# Reading a nanobody interface on 7,8-dihydroneopterin aldolase

A glutamate projects from a helix of bacterial 7,8-dihydroneopterin aldolase, placing a negative charge close to a patch of hydrophobic side chains. This surface is the target of the nanobody variants below. Every structure and every shift in binding comes from computation, not from experiment.

Target sequence: MVVMDKIMLKDIKLYGYHGVFPEEREKGQNFYIDIEAFVDLRKAGETDELEETVDYSKIYDIIKCINENNKFRLIESFAHIISREILSTYRQIDRIVVRVRKPDAPIEGEFKWVGVEIERFSNEL

Starting nanobody: QLQLVESGGGLVQAGGSMRLSCAASRNIDYMALGWHRQAPGKQRELVAKIFTIGSDYADSVKGRFTISRDNTKNTVYLQMNSLKVEDTAVYYCAALDYYTYDRYWGQGTQVTVSS

Structure prediction before any mutation:
Amino acid sequence: MVVMDKIMLKDIKLYGYHGVFPEEREKGQNFYIDIEAFVDLRKAGETDELEETVDYSKIYDIIKCINENNKFRLIESFAHIISREILSTYRQIDRIVVRVRKPDAPIEGEFKWVGVEIERFSNEL
Amino acid sequence: QLQLVESGGGLVQAGGSMRLSCAASRNIDYMALGWHRQAPGKQRELVAKIFTIGSDYADSVKGRFTISRDNTKNTVYLQMNSLKVEDTAVYYCAALDYYTYDRYWGQGTQVTVSS
Repeated sequence: MVVMDKIMLKDIKLYGYHGVFPEEREKGQNFYIDIEAFVDLRKAGETDELEETVDYSKIYDIIKCINENNKFRLIESFAHIISREILSTYRQIDRIVVRVRKPDAPIEGEFKWVGVEIERFSNEL
Repeated sequence: QLQLVESGGGLVQAGGSMRLSCAASRNIDYMALGWHRQAPGKQRELVAKIFTIGSDYADSVKGRFTISRDNTKNTVYLQMNSLKVEDTAVYYCAALDYYTYDRYWGQGTQVTVSS
């Protein structure tokens, strides 16, 4: 059975230093992160009990901590580590979709943003 | 490759305390870390795991055991208080590499709780 219910955090704005170019690593830029965490939400909805769901404020704190304590070369790695930490923390999450966008990437061309979107499945310790 | 070496085990009276240490041979950033244990004749079970923010415990040890980590020393700790005879087991440090998905186990350290 495929879990279709999800908890969403959209358009999380964080200032970070991820990238391979010196100006990215020294000056930083804004990153926008989206999360879709697939969790069966029926019991939480039926009981109105906080312990039956995954607290999205905690998910936000994890992402903020990873952003502040790291300078990834690749946003693929940034997204990957976000996914692994969240999945390792909450066994209720069946799978997660993480999107990372950088609208101010210092590359030639005209675009609104560049980014990655990844999907990862649970893998427990 | 990652090596995990546990220390601090031994014999302790029920009600006593003991602290286990697990030294890693390299940087433990980007890893899920924890402790498992295996009592004689039983399957290995998770005891505690630690994340960037927070930790989680088996119900049987909540309130008595505390996991912590020091990434600057590449070390994970398990503080065990109010020990019971049923806590007798070999305790294993465990790691899961977020990038490679490889799992690593220490050789284990024996904890024996006598009544």

Residues are numbered sequentially along each chain, not by an antibody scheme. Each design is compared with the parent sequence, meaning the best one so far.

## 1. Y101F

What happens when the binder's Tyr101, in CDR3, loses its hydroxyl?

Prediction: Y101F is expected to hurt badly. Tyrosine rests against the target's His80 and Arg84, whereas the phenylalanine design cannot be placed reliably. This suggests that the position prefers a side chain with a polar group.

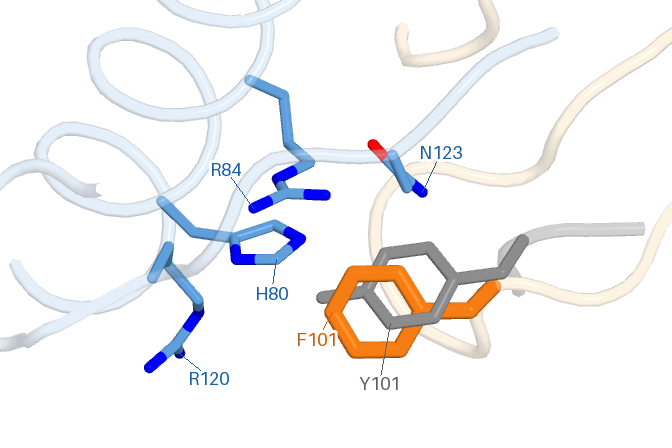
Y101F near the target's His80 and Arg84, with the old side chain gray, the new one orange and target residues blue. In every panel, a dashed line is a polar contact in that particular model; some don't hold up in repeat predictions, and the text doesn't count them.

## 2. F51G

How does the binder fare without the side chain of Phe51, in CDR2?

Prediction: F51G should make little difference. The ring's packing against the target's Ser88 and Thr89 disappears, and glycine only grazes Glu85. Gains elsewhere may compensate, including a hydrogen bond from the binder's His36 to the backbone of the target's Leu125.

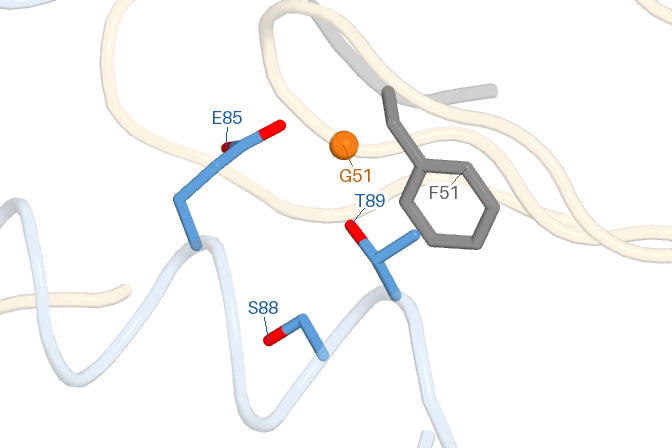
F51G beside the target's Glu85, Ser88 and Thr89.

## 3. T52N

What follows if the binder's Thr52, in CDR2, becomes asparagine?

Prediction: T52N is expected to hurt. Threonine touches the target's Cys65 and hydrogen-bonds to Glu85 through both backbone and side chain. With asparagine, no dependable arrangement emerges, perhaps because an amide is too polar for this partly hydrophobic spot.

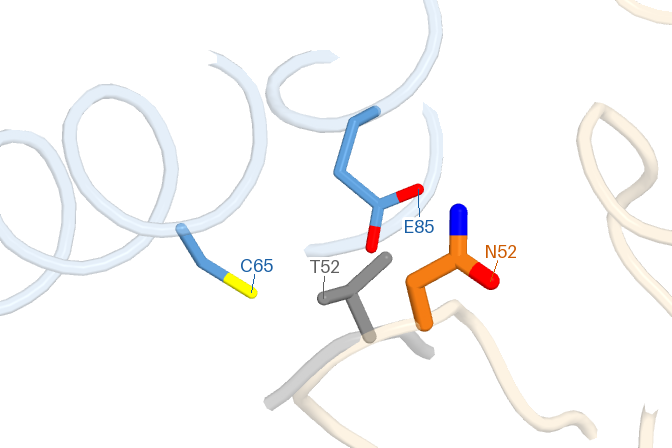
T52N with the target's Cys65 and Glu85.

## 4. A32I

What does a larger side chain do at the binder's Ala32, in CDR1?

Prediction: A32I is expected to hurt severely. Alanine's methyl group sits against Leu125, the last residue of the target chain. The isoleucine design has no trustworthy pose, so crowding is a plausible cause but only an inference.

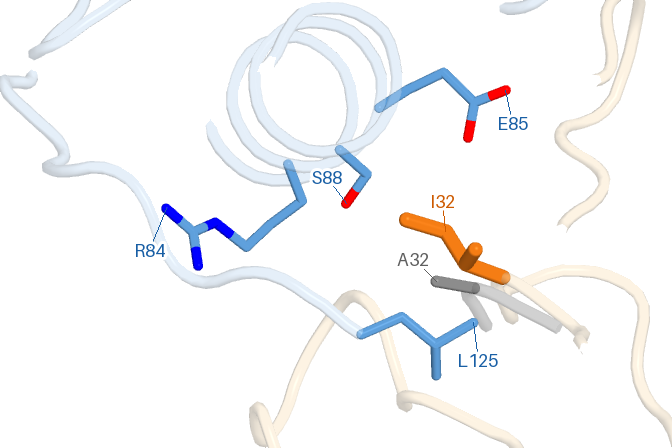
A32I laid onto the parent's pose, near the target's Arg84, Glu85, Ser88 and Leu125.

## 5. G34N

What if the binder's Gly34, also in CDR1, gains an amide side chain?

Prediction: G34N should hurt a great deal. Glycine just brushes the target's Leu125, and with asparagine the complex becomes uncertain. There may be little room here, or the binder's local shape may depend on glycine.

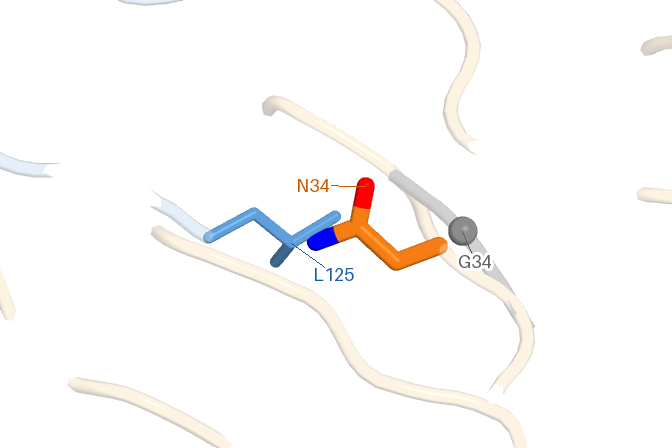
G34N overlaid on the parent's pose, beside the target's Leu125.

## 6. Y30N

How does asparagine compare with the binder's Tyr30, in CDR1?

Prediction: Y30N is expected to hurt heavily. Tyrosine hydrogen-bonds to the target's Asn70 and lies against Asn70, Phe72 and Ile81. The variant finds no convincing placement, probably because a short amide cannot cover that largely hydrophobic surface.

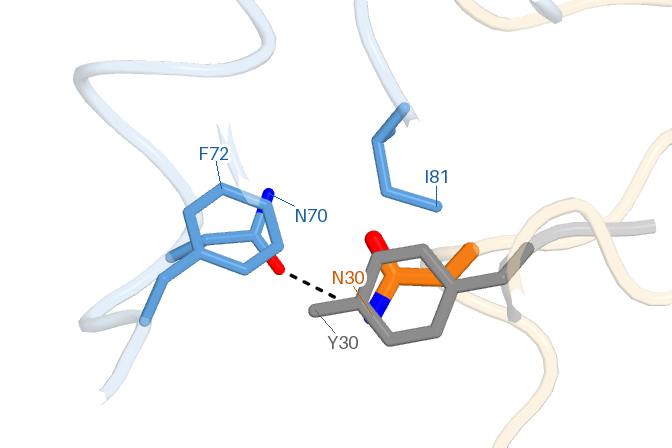
Y30N among the target's Asn70, Phe72 and Ile81.

## 7. Y101E

What comes of replacing the binder's Tyr101 with an acidic residue?

Prediction: Y101E is expected to help, and it enters the parent sequence. Glutamate gives up tyrosine's contact with the target's His80 but stays against Arg84 and forms a salt bridge with it. A negative, well-hydrated group plausibly suits this basic neighbour.

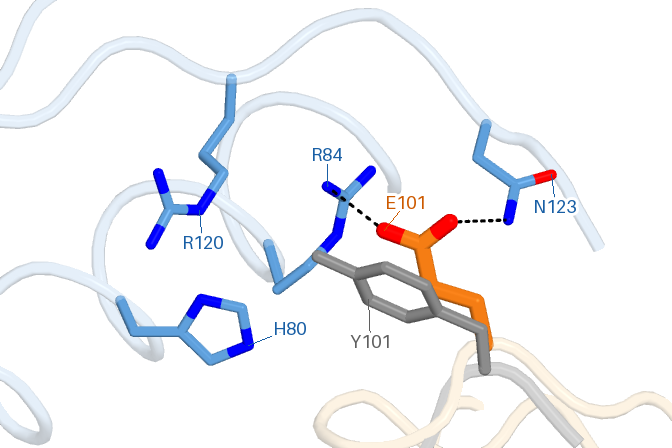
Y101E near the target's His80, Arg84, Arg120 and Asn123.

## 8. I53V

What is the effect of shortening the binder's Ile53, in CDR2, by one carbon?

Prediction: I53V should help, so it is carried forward with Y101E. Valine keeps the packing against the target's Ile62 and Cys65 and the backbone hydrogen bond to Glu85, and now also leans on Glu85. The smaller side chain may let the loop settle more comfortably.

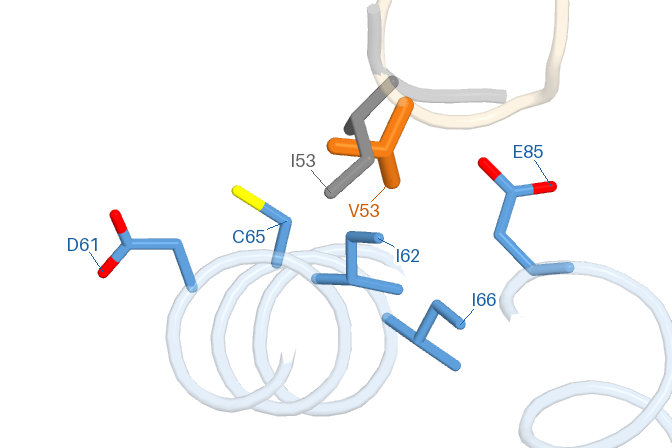
I53V with the target's Ile62, Cys65 and Glu85.

## 9. T52L

How does leucine fare in place of the binder's Thr52?

Prediction: T52L is expected to help greatly and joins the parent sequence. Threonine's side-chain hydrogen bond to the target's Glu85 goes, while the backbone bond and packing remain. Elsewhere, the binder's Tyr98 gains contact with the target's Ser88, and its Tyr99 trades packing for a hydrogen bond to the target's Ser77. Leucine may suit the nearby target residues Ile66 and Ile81, though the contacts do not fully explain so large a gain.

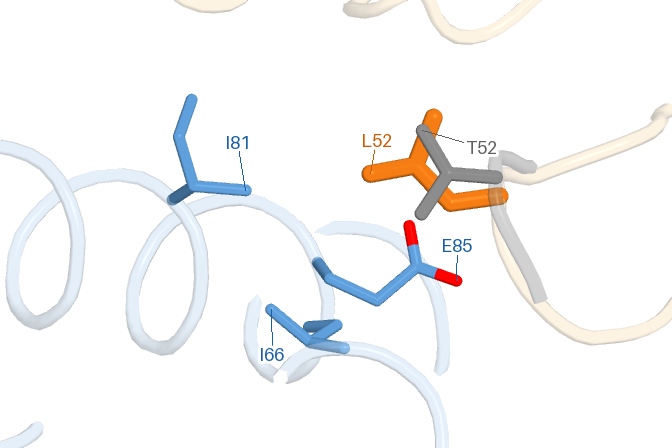
T52L beside the target's Ile66, Ile81 and Glu85.

## 10. F51N

What happens when the binder's Phe51 becomes a polar asparagine?

Prediction: F51N is expected to be roughly neutral and is not kept. Asparagine replaces ring packing on the target's Ser88 and Thr89 with hydrogen bonds, and it touches Glu85. Since glycine also fares similarly, this position appears permissive.

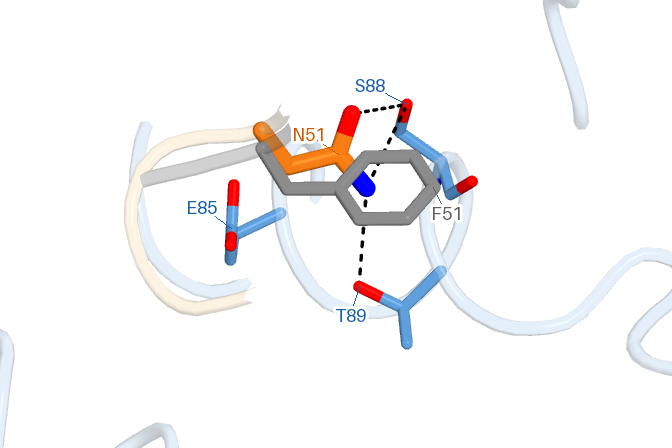
F51N near the target's Glu85, Ser88 and Thr89.

## 11. A94F

What does an aromatic ring do at the binder's Ala94, at the base of CDR3?

Prediction: A94F should neither help nor hurt, and alanine stays. Alanine only skims the target's Leu125, and phenylalanine makes no lasting target contact. The added bulk apparently contributes nothing directly to the interface.

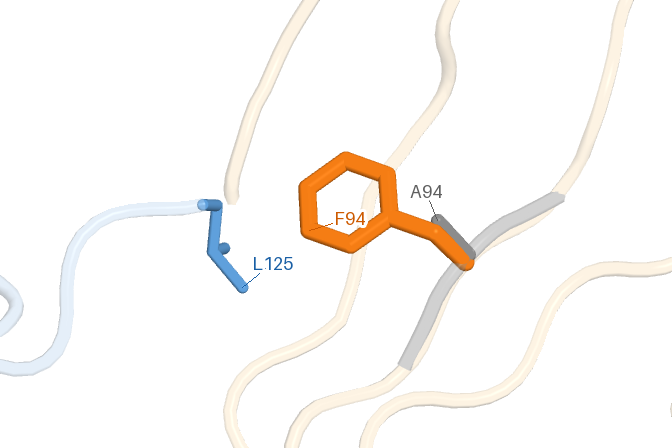
A94F with the target's Leu125.

## 12. L52P

What if proline takes the place of the binder's Leu52?

Prediction: L52P is expected to hurt sharply. Proline still touches the target's Glu85, but leucine's backbone hydrogen bond to that residue is lost. Proline has no backbone NH to offer a carboxylate, which probably accounts for part of the damage.

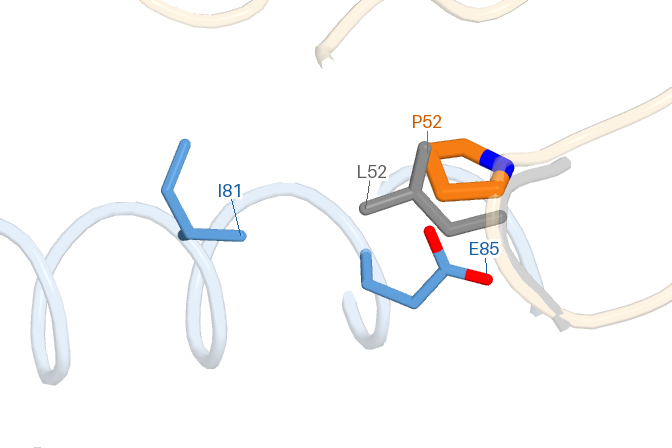
L52P next to the target's Ile81 and Glu85.

## 13. Y30F

How does the binder respond when Tyr30 keeps its ring but loses its hydroxyl?

Prediction: Little change is expected from Y30F, and the parent sequence stands. The hydrogen bond to the target's Asn70 vanishes, while packing against Asn70, Phe72 and Ile81 persists. Read alongside Y30N, this points to the ring as the useful part.

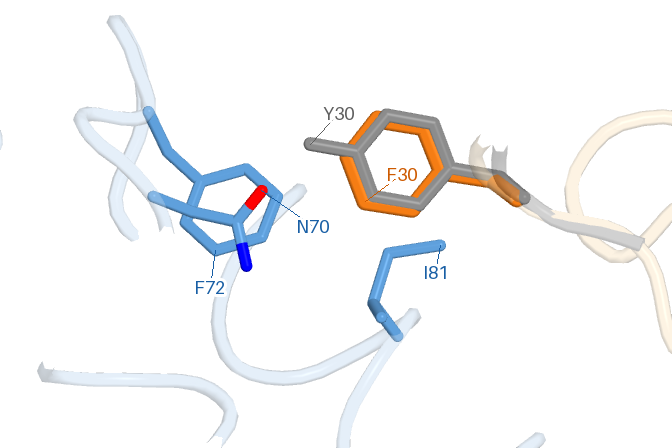
Y30F among the target's Asn70, Phe72 and Ile81.

## 14. L33F

What follows from enlarging the binder's Leu33, in CDR1, to phenylalanine?

Prediction: L33F is expected to leave binding much as it is, so leucine remains. Leucine scarcely reaches the target's Leu125, and phenylalanine has no consistent partner. The binder's Leu96 also loses its packing on the target's Asn123 and Leu125, at no evident net cost.

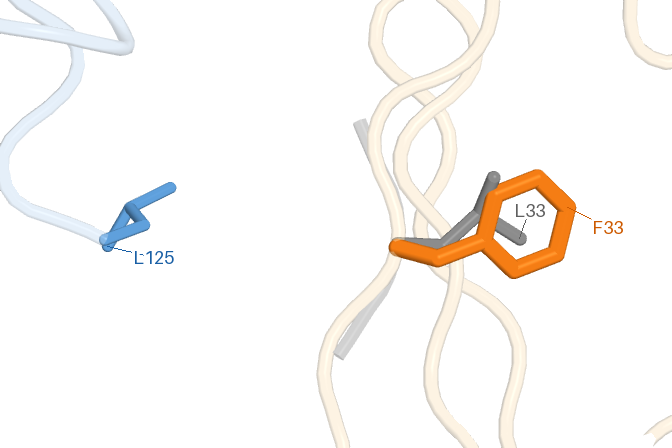
L33F near the target's Leu125.

## 15. Y99F

What is the effect of removing the hydroxyl from the binder's Tyr99, in CDR3?

Prediction: Y99F should be about neutral and is not carried forward. Phenylalanine cannot hydrogen-bond to the target's Ser77, but it still lies against His80 and Ile81. The lost bond seems to add little, perhaps because water can replace it.

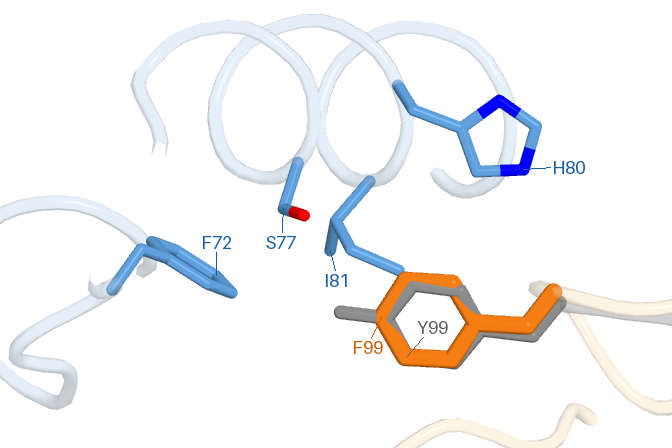
Y99F with the target's Ser77, His80 and Ile81.

## 16. L52N

How does asparagine compare with leucine at the binder's position 52?

Prediction: L52N is expected to hurt greatly. Asparagine keeps the backbone hydrogen bond to the target's Glu85 and adds one from its side chain, but loses leucine's packing. As T52N also suggests, nonpolar contact seems worth more here than added polarity.

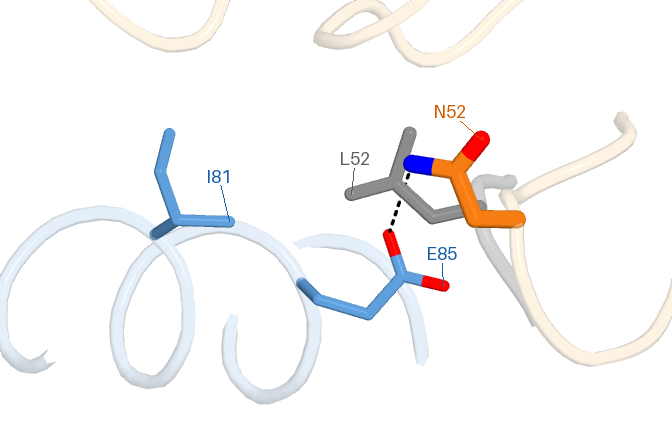
L52N beside the target's Ile81 and Glu85.

## 17. E101T

What happens when the binder's Glu101 becomes an uncharged threonine?

Prediction: No real change is expected with E101T, and glutamate stays. The salt bridge to the target's Arg84 is gone, and threonine only brushes Arg84 and Asn123. Charge pairing alone is therefore unlikely to explain Y101E. A preference for polar, nonaromatic side chains better fits all the variants here.

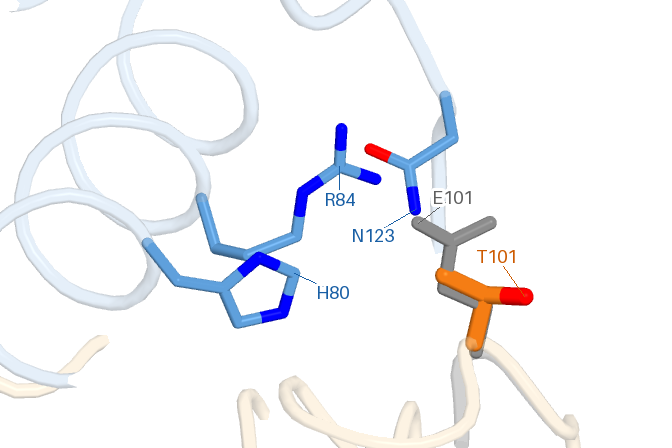
E101T near the target's His80, Arg84 and Asn123.

## 18. Y98F

What comes of taking the hydroxyl off the binder's Tyr98, in CDR3?

Prediction: Y98F is expected to hurt. The backbone hydrogen bond to the target's His80 survives, as does packing along Ile81, Arg84, Glu85 and Ser88. What disappears is the hydrogen bond to Glu85, whose carboxylate probably needs a polar partner once the binder covers it.

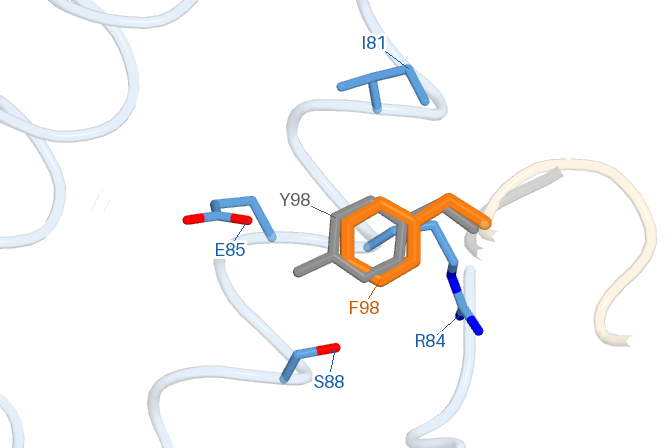
Y98F against the target's Ile81, Arg84, Glu85 and Ser88.

## 19. L52F

What does phenylalanine do in place of the binder's Leu52?

Prediction: L52F should hurt badly. The backbone bond and packing with the target's Glu85 remain, and the ring additionally reaches Ile66 and Ile81. These contacts do not explain the loss, though a rigid ring may be too bulky to fit without strain.

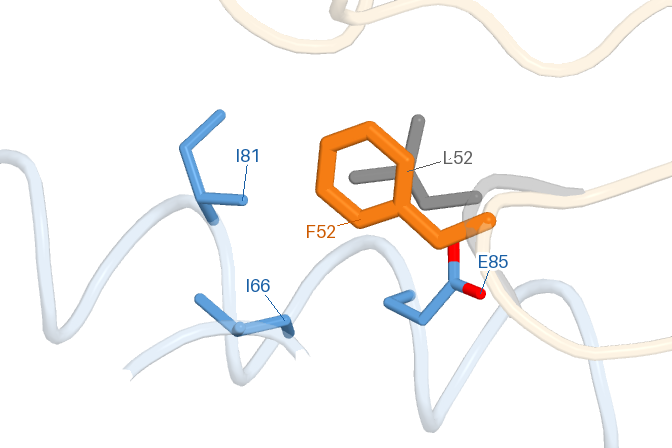
L52F with the target's Ile66, Ile81 and Glu85.

## What this target wants from a binder

The best design combines T52L, I53V and Y101E and is predicted to bind far better than the starting nanobody.

Final sequence: QLQLVESGGGLVQAGGSMRLSCAASRNIDYMALGWHRQAPGKQRELVAKIFLVGSDYADSVKGRFTISRDNTKNTVYLQMNSLKVEDTAVYYCAALDYYTEDRYWGQGTQVTVSS

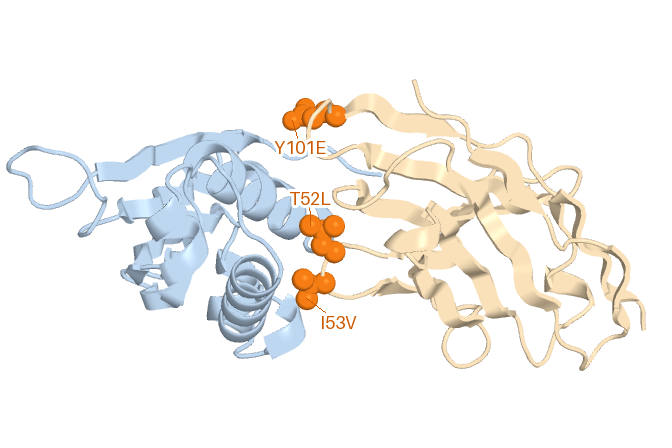
The whole final complex, with the target pale blue, the binder pale orange and the side chains changed by T52L, I53V and Y101E as orange spheres.

The predictions favor a binder that gives the target's Glu85 hydrogen-bond partners and surrounds it with well-fitted packing. Those partners are the binder's Tyr98 hydroxyl and its backbone at positions 52 and 53. Leucine is the best side chain tried at 52, and valine is preferred to isoleucine at 53, against the target's Ile62 and Cys65.

They also favor an aromatic ring at binder position 30, over the target's Phe72 and Ile81. Tyrosine and phenylalanine serve about equally there and at binder position 99. Near the target's Arg84, binder position 101 does best with a polar, nonaromatic residue such as glutamate or threonine. Binder positions 33, 51 and 94 tolerate the changes tried without benefiting from them.

In the binder, the predictions argue against proline, asparagine or phenylalanine at 52, asparagine at 30, phenylalanine at 98 or 101, and the larger side chains tried at Ala32 and Gly34, near the target's Leu125.